A phenylalanine on a helix of ClpS, the Clp protease adaptor from Bacteroidota, lay at the center of the site for this nanobody. A glutamate, a glutamine and two histidines lined up around it, and an asparagine-rich loop ran alongside.

The target sequence was: MGRNVTRQNPDSHHLADCQNGEERFLILHNDNVNTFDHVIDSLIEICDHDPVQAEQCAFITHHNGKCDVRKGDLETLKPQRDALLNRGLQVTID

The starting nanobody was: QLQLVESGGGLVQPGGSLRLSCEASGFAVSSSILGWYRQAPGKQRELVAYILPLAGTGYADSVKGRFTISRDNAKNTVYLQMNSLRPEDTAIYYCAKYAIRIGGRRPDYWGKGTPVTVSS

The predicted pose of the binder on its target:
């Protein structure tokens, strides 16, 4: 406290960005409400999947209970998670 | 009424080949997710192969490189080409259709099955 520096400022966010080499995963979880088509459309529109990729991920989610549908840093994945949640899908970032 | 009718099973020697057919009625295979399952004596049914509307496919590790799933949209039929058959491939093979909802972990509709025996 006795330093010339005020409270830590946005630079702490910049340091987190510098750790941006760590890979995080957006995980879709199965549910009993949504259709395959709704899941597929959401992955194409929000996660930039090609249709074939979206179909595959939806099937894996059904069969295995979950599927990683994107990888990237937290800054990229959080908006996509929030958009998928808003569509009624069950998603997490690992 | 939805129907799935499997055919093409039989007795075959190890190393041989069979082609199973699944003729669908009441829905279009071109817009559906379909799979082949098998059930060996005393075991649970297991997914062998699946095919997606845009032709994505997947296989169980035990059959990769030996089995090929395909479909003929004009005949509304899905196939399983089984090559290099082994005794452990002996099972009843079922064609199955997945529901429109993603829930659960298994298909919603099943054929009656076609038996395959691989034996000397």
């Amino acid at each position: 406290m006795g330093r010339n520096v005020t409270r830590q400022n946005p630079d702490s966010h910049h340091l987190a960005d510098c750790q941006n080499g760590e890979e995080r995963f957006l995980i879709l979880h199965n549910d009993n409400v949504n259709t395959f088509d709704h899941v597929i459309d959401s992955l194409i529109e929000i996660c930039d999947h090609d249709p074939v990729q979206a179909e595959q991920c939806a099937f894996i989610t059904h069969h295995n209970g979950k599927c990683d549908v994107r990888k990237g840093d937290l800054e990229t994945l959080k908006p996509q998670r929030d958009a998928l949640l808003n569509r009624g899908l069950q998603v997490t970032i690992d | 009424q939805l129907q799935l009718v499997e055919s093409g099973g039989g007795l075959v020697q190890p190393g041989g080949s069979l082609r199973l057919s699944c003729e669908a009625s009441g829905f279009a295979v071109s817009s559906s997710i379909l799979g082949w399952y098998r059930q060996a004596p005393g075991k649970q049914r297991e997914l062998v192969a699946y095919i997606l509307p845009l032709a994505g496919t997947g296989y169980a590790d035990s059959v990769k490189g030996r089995f090929t799933i395909s479909r003929d949209n004009a005949k509304n039929t899905v196939y399983l080409q089984m090559n290099s058959l082994r005794p452990e491939d002996t099972a009843i093979y079922y064609c199955a259709k997945y529901a429109i909802r993603i829930g659960g972990r298994r298909p919603d509709y099943w054929g009656k099955g076609t038996p395959v025996t691989v034996s000397s």

All the complexes described here were predicted, and every effect on binding was computed from their interfaces rather than measured. Residues are numbered sequentially along each chain, not by an antibody scheme.

At the start, that phenylalanine, target Phe59, was surrounded by the binder's Ile33 in CDR1, Leu47 in the framework, Tyr50 and Leu52 in CDR2, and Tyr98 in CDR3. CDR2 also faced target Glu55 and Gln56, while CDR3 reached target His62 and the stretch from Asn30 to Phe36. Each trial mutated the best design so far, the incumbent, and was compared with it.

Trial 1 made G104S+R105T in CDR3, and computed binding went down sharply. The Gly104 backbone had hydrogen-bonded to target Asn30 and His62, while Arg105 had rested against target Asn64 and bonded to its backbone. The variant could not be placed reliably. The loop may have needed glycine's flexibility or arginine's reach, but the pair did not reveal which.

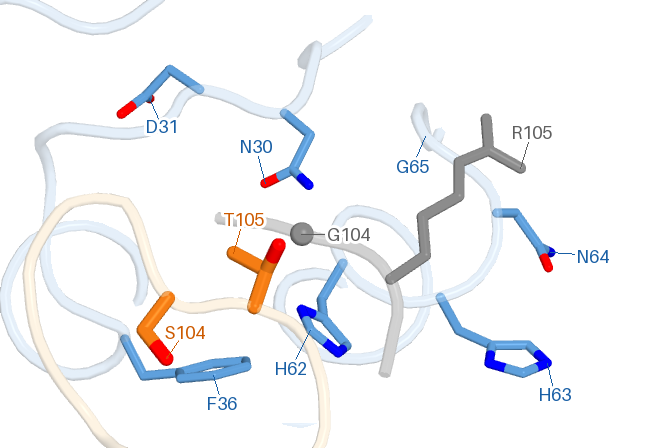
G104S+R105T is laid onto the earlier pose near target Asn30, His62 and Asn64, with old side chains gray, new ones orange and target residues blue. Throughout, dashed lines are the polar contacts of just the one model drawn; the text counts only contacts that most of the models share.

In trial 2, Y50F+Y98F was computed to be unfavorable. Binder Tyr50 had lain against target Gln56 and Phe59, hydrogen-bonding to the glutamine, and Tyr98 had contacted target Phe59 and His62. Both rings survived and only their hydroxyls went, yet no dependable pose emerged to show which loss mattered.

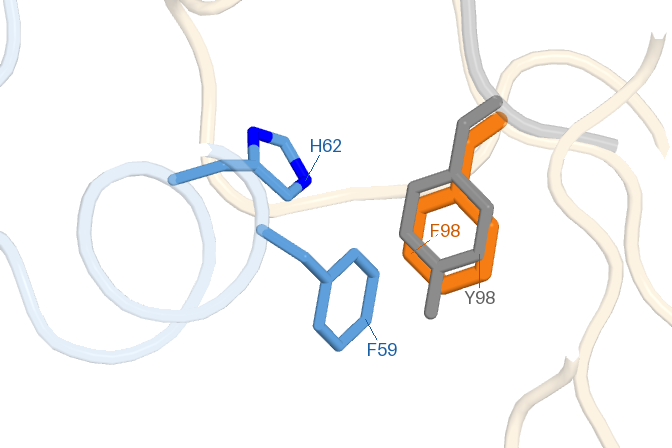
Y98F is shown beside target Phe59 and His62.

Trial 3, A55G in CDR2, was a predicted loss. The alanine had made no consistent contact, and the glycine only grazed target Glu55, so the contacts did not explain the result.

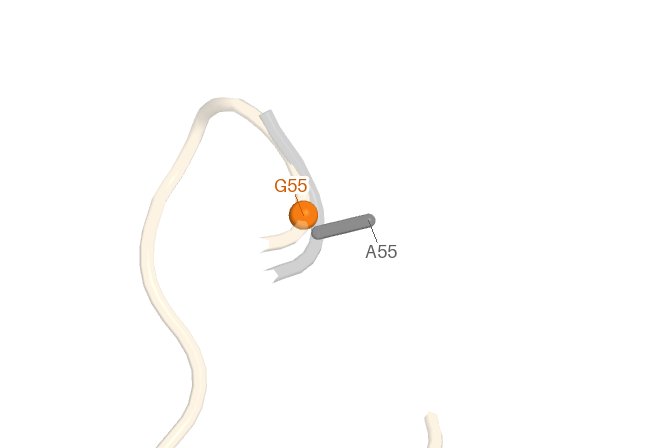
A55G is shown with no target residue near enough to draw.

With Y98M in trial 4, the nanobody became much less likely to bind, by the model. A flexible chain replaced the CDR3 ring that had met target Phe59 and His62, and the pose became uncertain. Those two target rings probably favored a flat aromatic partner.

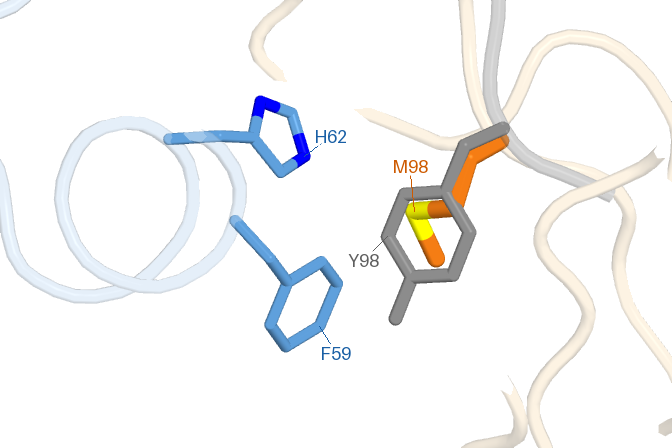
Y98M appears next to target Phe59 and His62.

Trial 5 combined P53Y+R105Y and was predicted to destabilize the complex severely. Pro53 in CDR2 had leaned on target Glu55, and Arg105 in CDR3 had engaged target Asn64. Neither tyrosine could be located with confidence. Losing proline's restraint on the backbone, losing the arginine's bond or adding bulk could each have contributed.

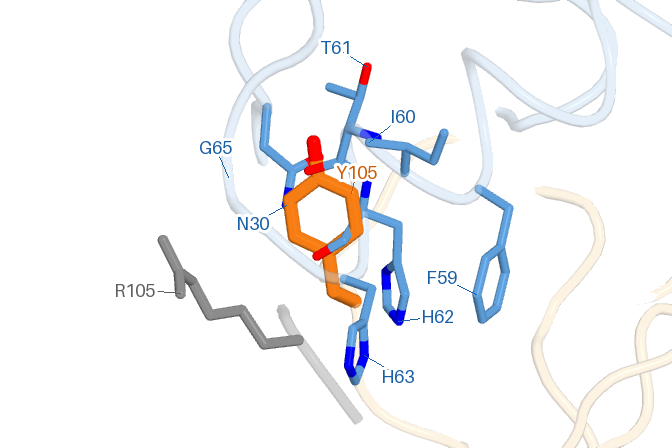
R105Y is laid onto the earlier pose near target Asn30, His62, His63 and Gly65.

Computed binding fell steeply with I33D in trial 6. This CDR1 isoleucine had nestled against target Phe36 and Phe59, whereas the aspartate variant had no trustworthy pose. Burying a carboxylate against two nonpolar rings costs it its water without offering a good partner, which was the likely problem.

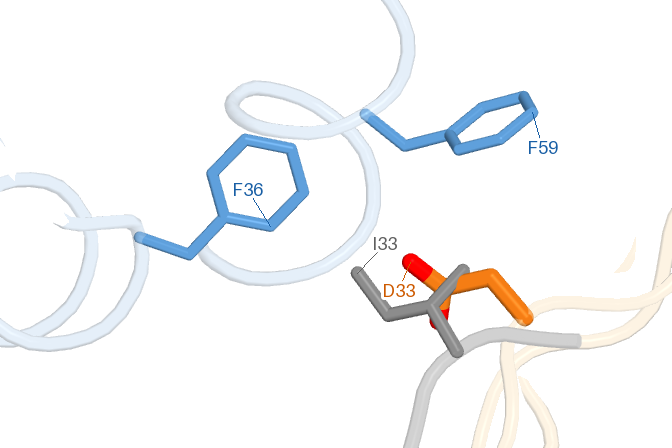
I33D is shown with target Phe36 and Phe59.

Trial 7, Y50L+T57N in CDR2, brought a large predicted loss. Leucine lacked the ring and hydroxyl that Tyr50 had presented to target Phe59 and Gln56, while Thr57 had only brushed that glutamine. This made the tyrosine the likelier cause, though the mutations were not separated and the new pose was unresolved.

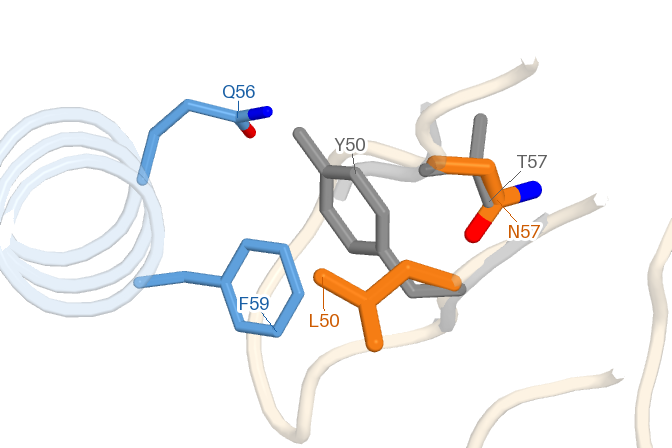
Y50L+T57N is laid onto the earlier pose beside target Gln56 and Phe59.

Trial 8 made G56A+R106G, and computed binding went up sharply. In CDR2, Ala56 kept the glycine's light contact with target Gln56 and added another with target Val52. In CDR3, position 106 bonded to target His62 through its backbone both before and after, so that bond had not required the arginine side chain. Nearby, binder Gly104 gained a backbone hydrogen bond to target Asn32. Alanine may have steadied one loop while glycine let the other settle, but the credit could not be divided. The double mutant became the incumbent.

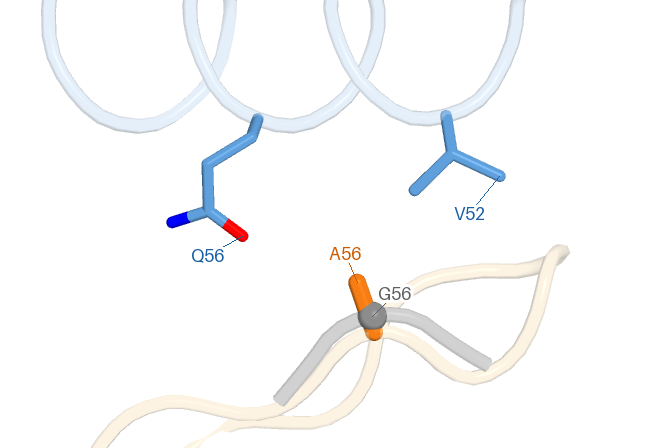
G56A is shown near target Val52 and Gln56.

In trial 9, the CDR3 pair A99F+G104Y was computed to be highly unfavorable. Ala99 had just reached target Phe36, and the Gly104 backbone had bonded to target Asn32. With two large rings added, the model found no convincing arrangement, perhaps because the loop had no room for one or both.

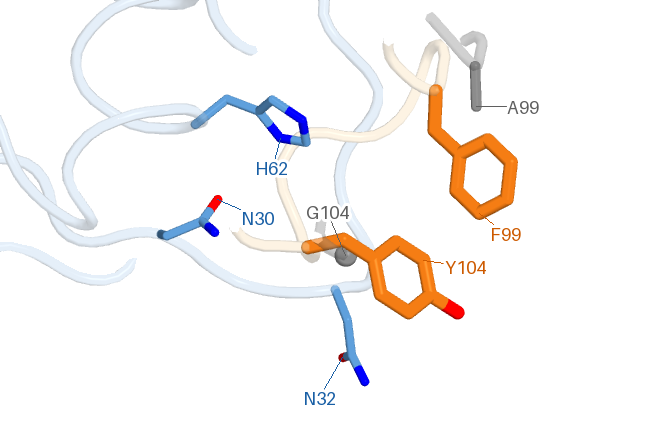
A99F+G104Y appears with target Asn30, Asn32 and His62.

I100S+G106A, in trial 10, left the nanobody far less likely to bind, by the model. Both CDR3 residues had made backbone hydrogen bonds, Ile100 to target Phe36 and Gly106 to target His62. Serine and alanine could in principle make the same bonds, but the pose was unreliable. The original residues may have helped shape the loop to present its backbone.

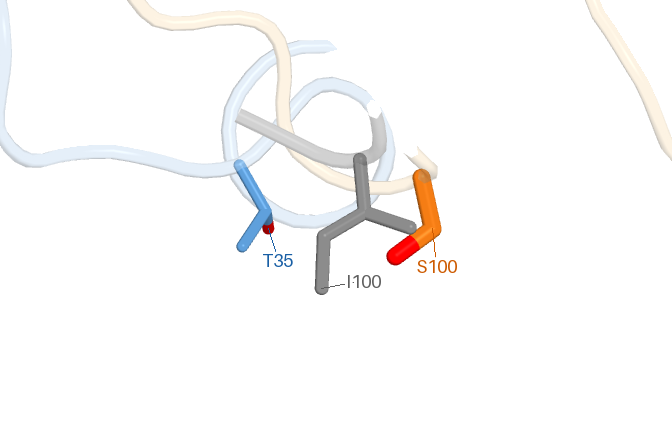
I100S is laid onto the earlier pose next to target Thr35.

Trial 11 tested I100Y alone and gave a large predicted loss. The tyrosine lay against target Phe36 and hydrogen-bonded to target Glu55, and new backbone bonds joined binder Thr57 to target Gln56 and binder Gly103 to target His62. However, position 100 lost its backbone pairing with Phe36, and binder Arg101 lost its bond to the backbone of target Val33. The added contacts apparently could not make up for disturbing CDR3's alignment with the target backbone.

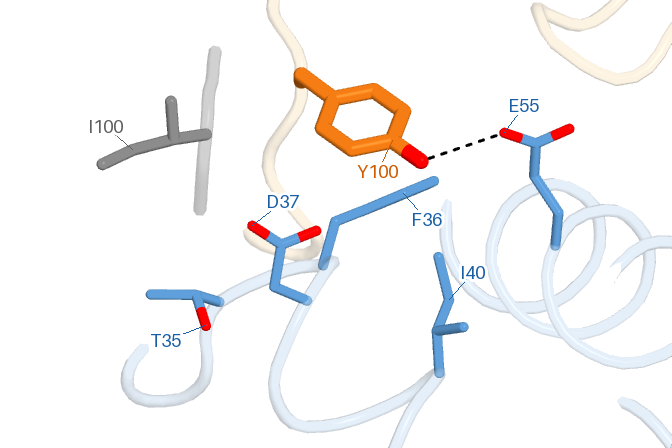
I100Y is shown among target Thr35, Phe36 and Glu55.

Trial 12 applied A55G to the incumbent carrying G56A+R106G, and it was predicted to stabilize the complex. Where binder Ala55 had only skimmed target Glu55, the glycine made a backbone hydrogen bond to it. Binder Ala56 also gained a backbone bond to that glutamate and settled against it. In exchange, binder Leu52, Pro53 and Leu54 gave up their packing with target Gln56, Glu55 and Val52, respectively.

Glycine allows backbone angles that are strained for alanine, and it may have let CDR2 turn its amides toward the carboxylate. The same mutation had been a predicted loss in trial 3, so its benefit appeared to depend on one or both mutations from trial 8. This variant became the incumbent.

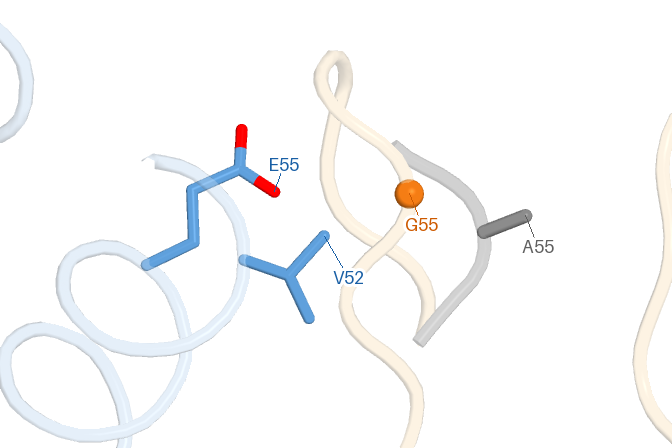
A55G is shown beside target Val52 and Glu55.

In trial 13, A56G restored the starting residue, and computed binding went down. Binder position 56 lost its hold on target Glu55, and the neighboring Gly55 lost its bond too, although some earlier contacts returned. This isolated a contribution from the alanine, whose methyl group may have ordered a turn that consecutive glycines left too loose.

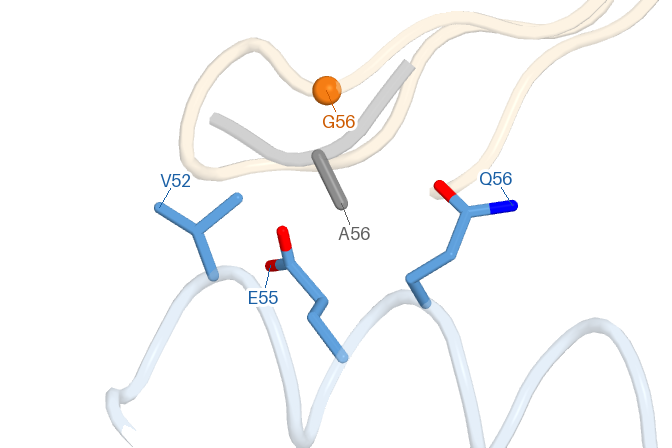
A56G appears with target Val52, Glu55 and Gln56.

Trial 14 enlarged the same residue with A56F, which was computed to be strongly unfavorable. The ring reached target Val52, but binder positions 55 and 56 both lost their backbone bonds to target Glu55. Binder Tyr50 also lost its bond to target Gln56, and binder Leu47 came away from target Phe59. The bulk seemed to have shifted this whole side of the interface.

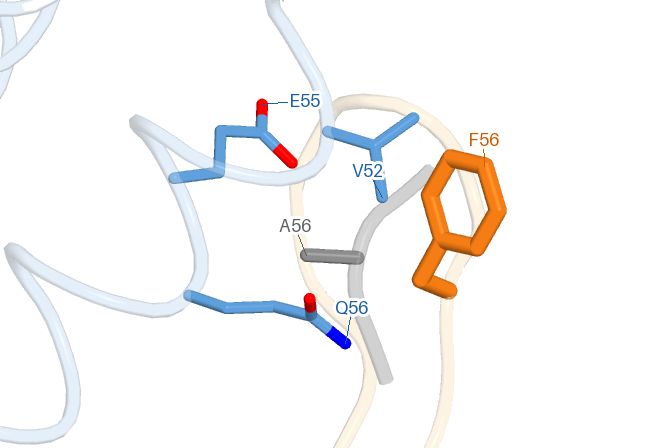
A56F is shown against target Val52, Glu55 and Gln56.

A99L in trial 15 sent computed binding far down. Like the alanine, this CDR3 leucine made only glancing contact with target Phe36, while binder Ile102 and Gly104 gained contacts with target Asn34 and Asn32, respectively. Nothing in those contacts accounted for the loss.

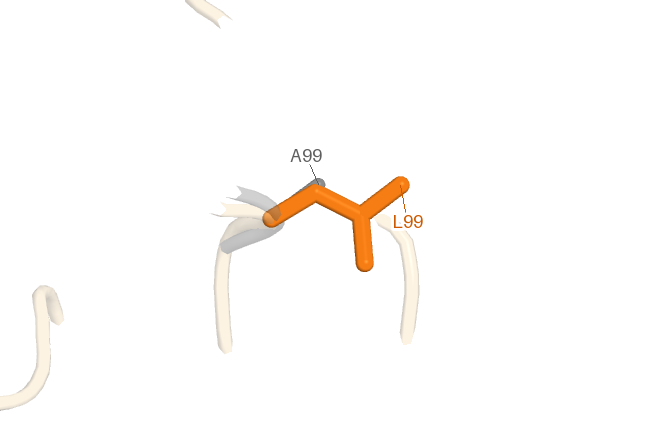
A99L is shown with no target residue within drawing range.

Trial 16, Y50F, left computed binding about unchanged, and the incumbent stayed. The CDR2 ring still lay on target Phe59, though its hydrogen bond and packing with target Gln56 were gone. The hydroxyl therefore seemed dispensable here. That cast suspicion on Y98F in trial 2, although that trial had used a different background.

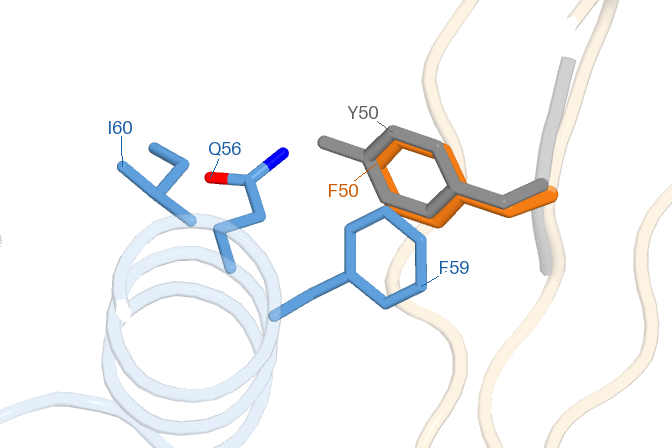
Y50F appears beside target Gln56, Phe59 and Ile60.

The best design overall was the incumbent from trial 12, which carried A55G+G56A+R106G and showed a large predicted gain over the start.

Its sequence was: QLQLVESGGGLVQPGGSLRLSCEASGFAVSSSILGWYRQAPGKQRELVAYILPLGATGYADSVKGRFTISRDNAKNTVYLQMNSLRPEDTAIYYCAKYAIRIGGRGPDYWGKGTPVTVSS

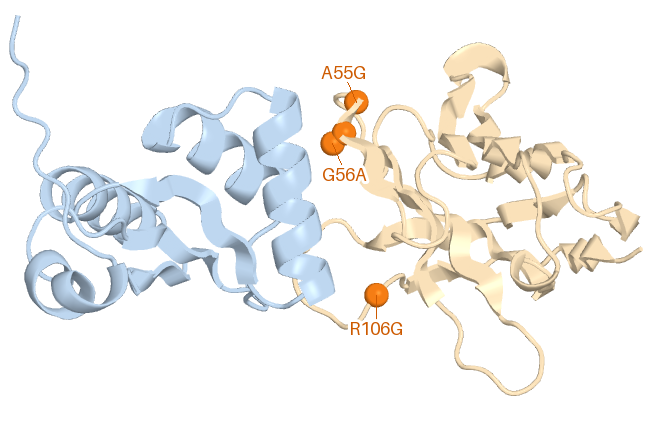
The final complex is shown with the target pale blue, the binder pale orange and the side chains that differ from the start as orange spheres.

Taken together, the predictions favored a nonpolar collar around target Phe59, built from binder Ile33, Leu47, Tyr50, Leu52 and Tyr98. Either tyrosine or phenylalanine served at position 50, while tyrosine did best at 98. Opposite target Glu55, they favored a compact CDR2 turn in which Leu54, Gly55 and Ala56 all offered backbone hydrogen bonds, with alanine at 56 outperforming both a smaller and a much larger residue.

In CDR3, the favored design kept a small alanine at 99, isoleucine at 100 and glycines at 104 and 106. Its Ile100, Ile102 and Gly103 paired backbone to backbone with target Phe36, Asn34 and Asp31. Binder Ile102, which was never varied, also tucked its side chain among target Phe36, Val39, Ala58, Thr61 and His62. The predictions argued against a negative charge at binder position 33, against removing the ring at 98, and against extra bulk at 56, 99 or 100, even when the larger side chain brought new contacts.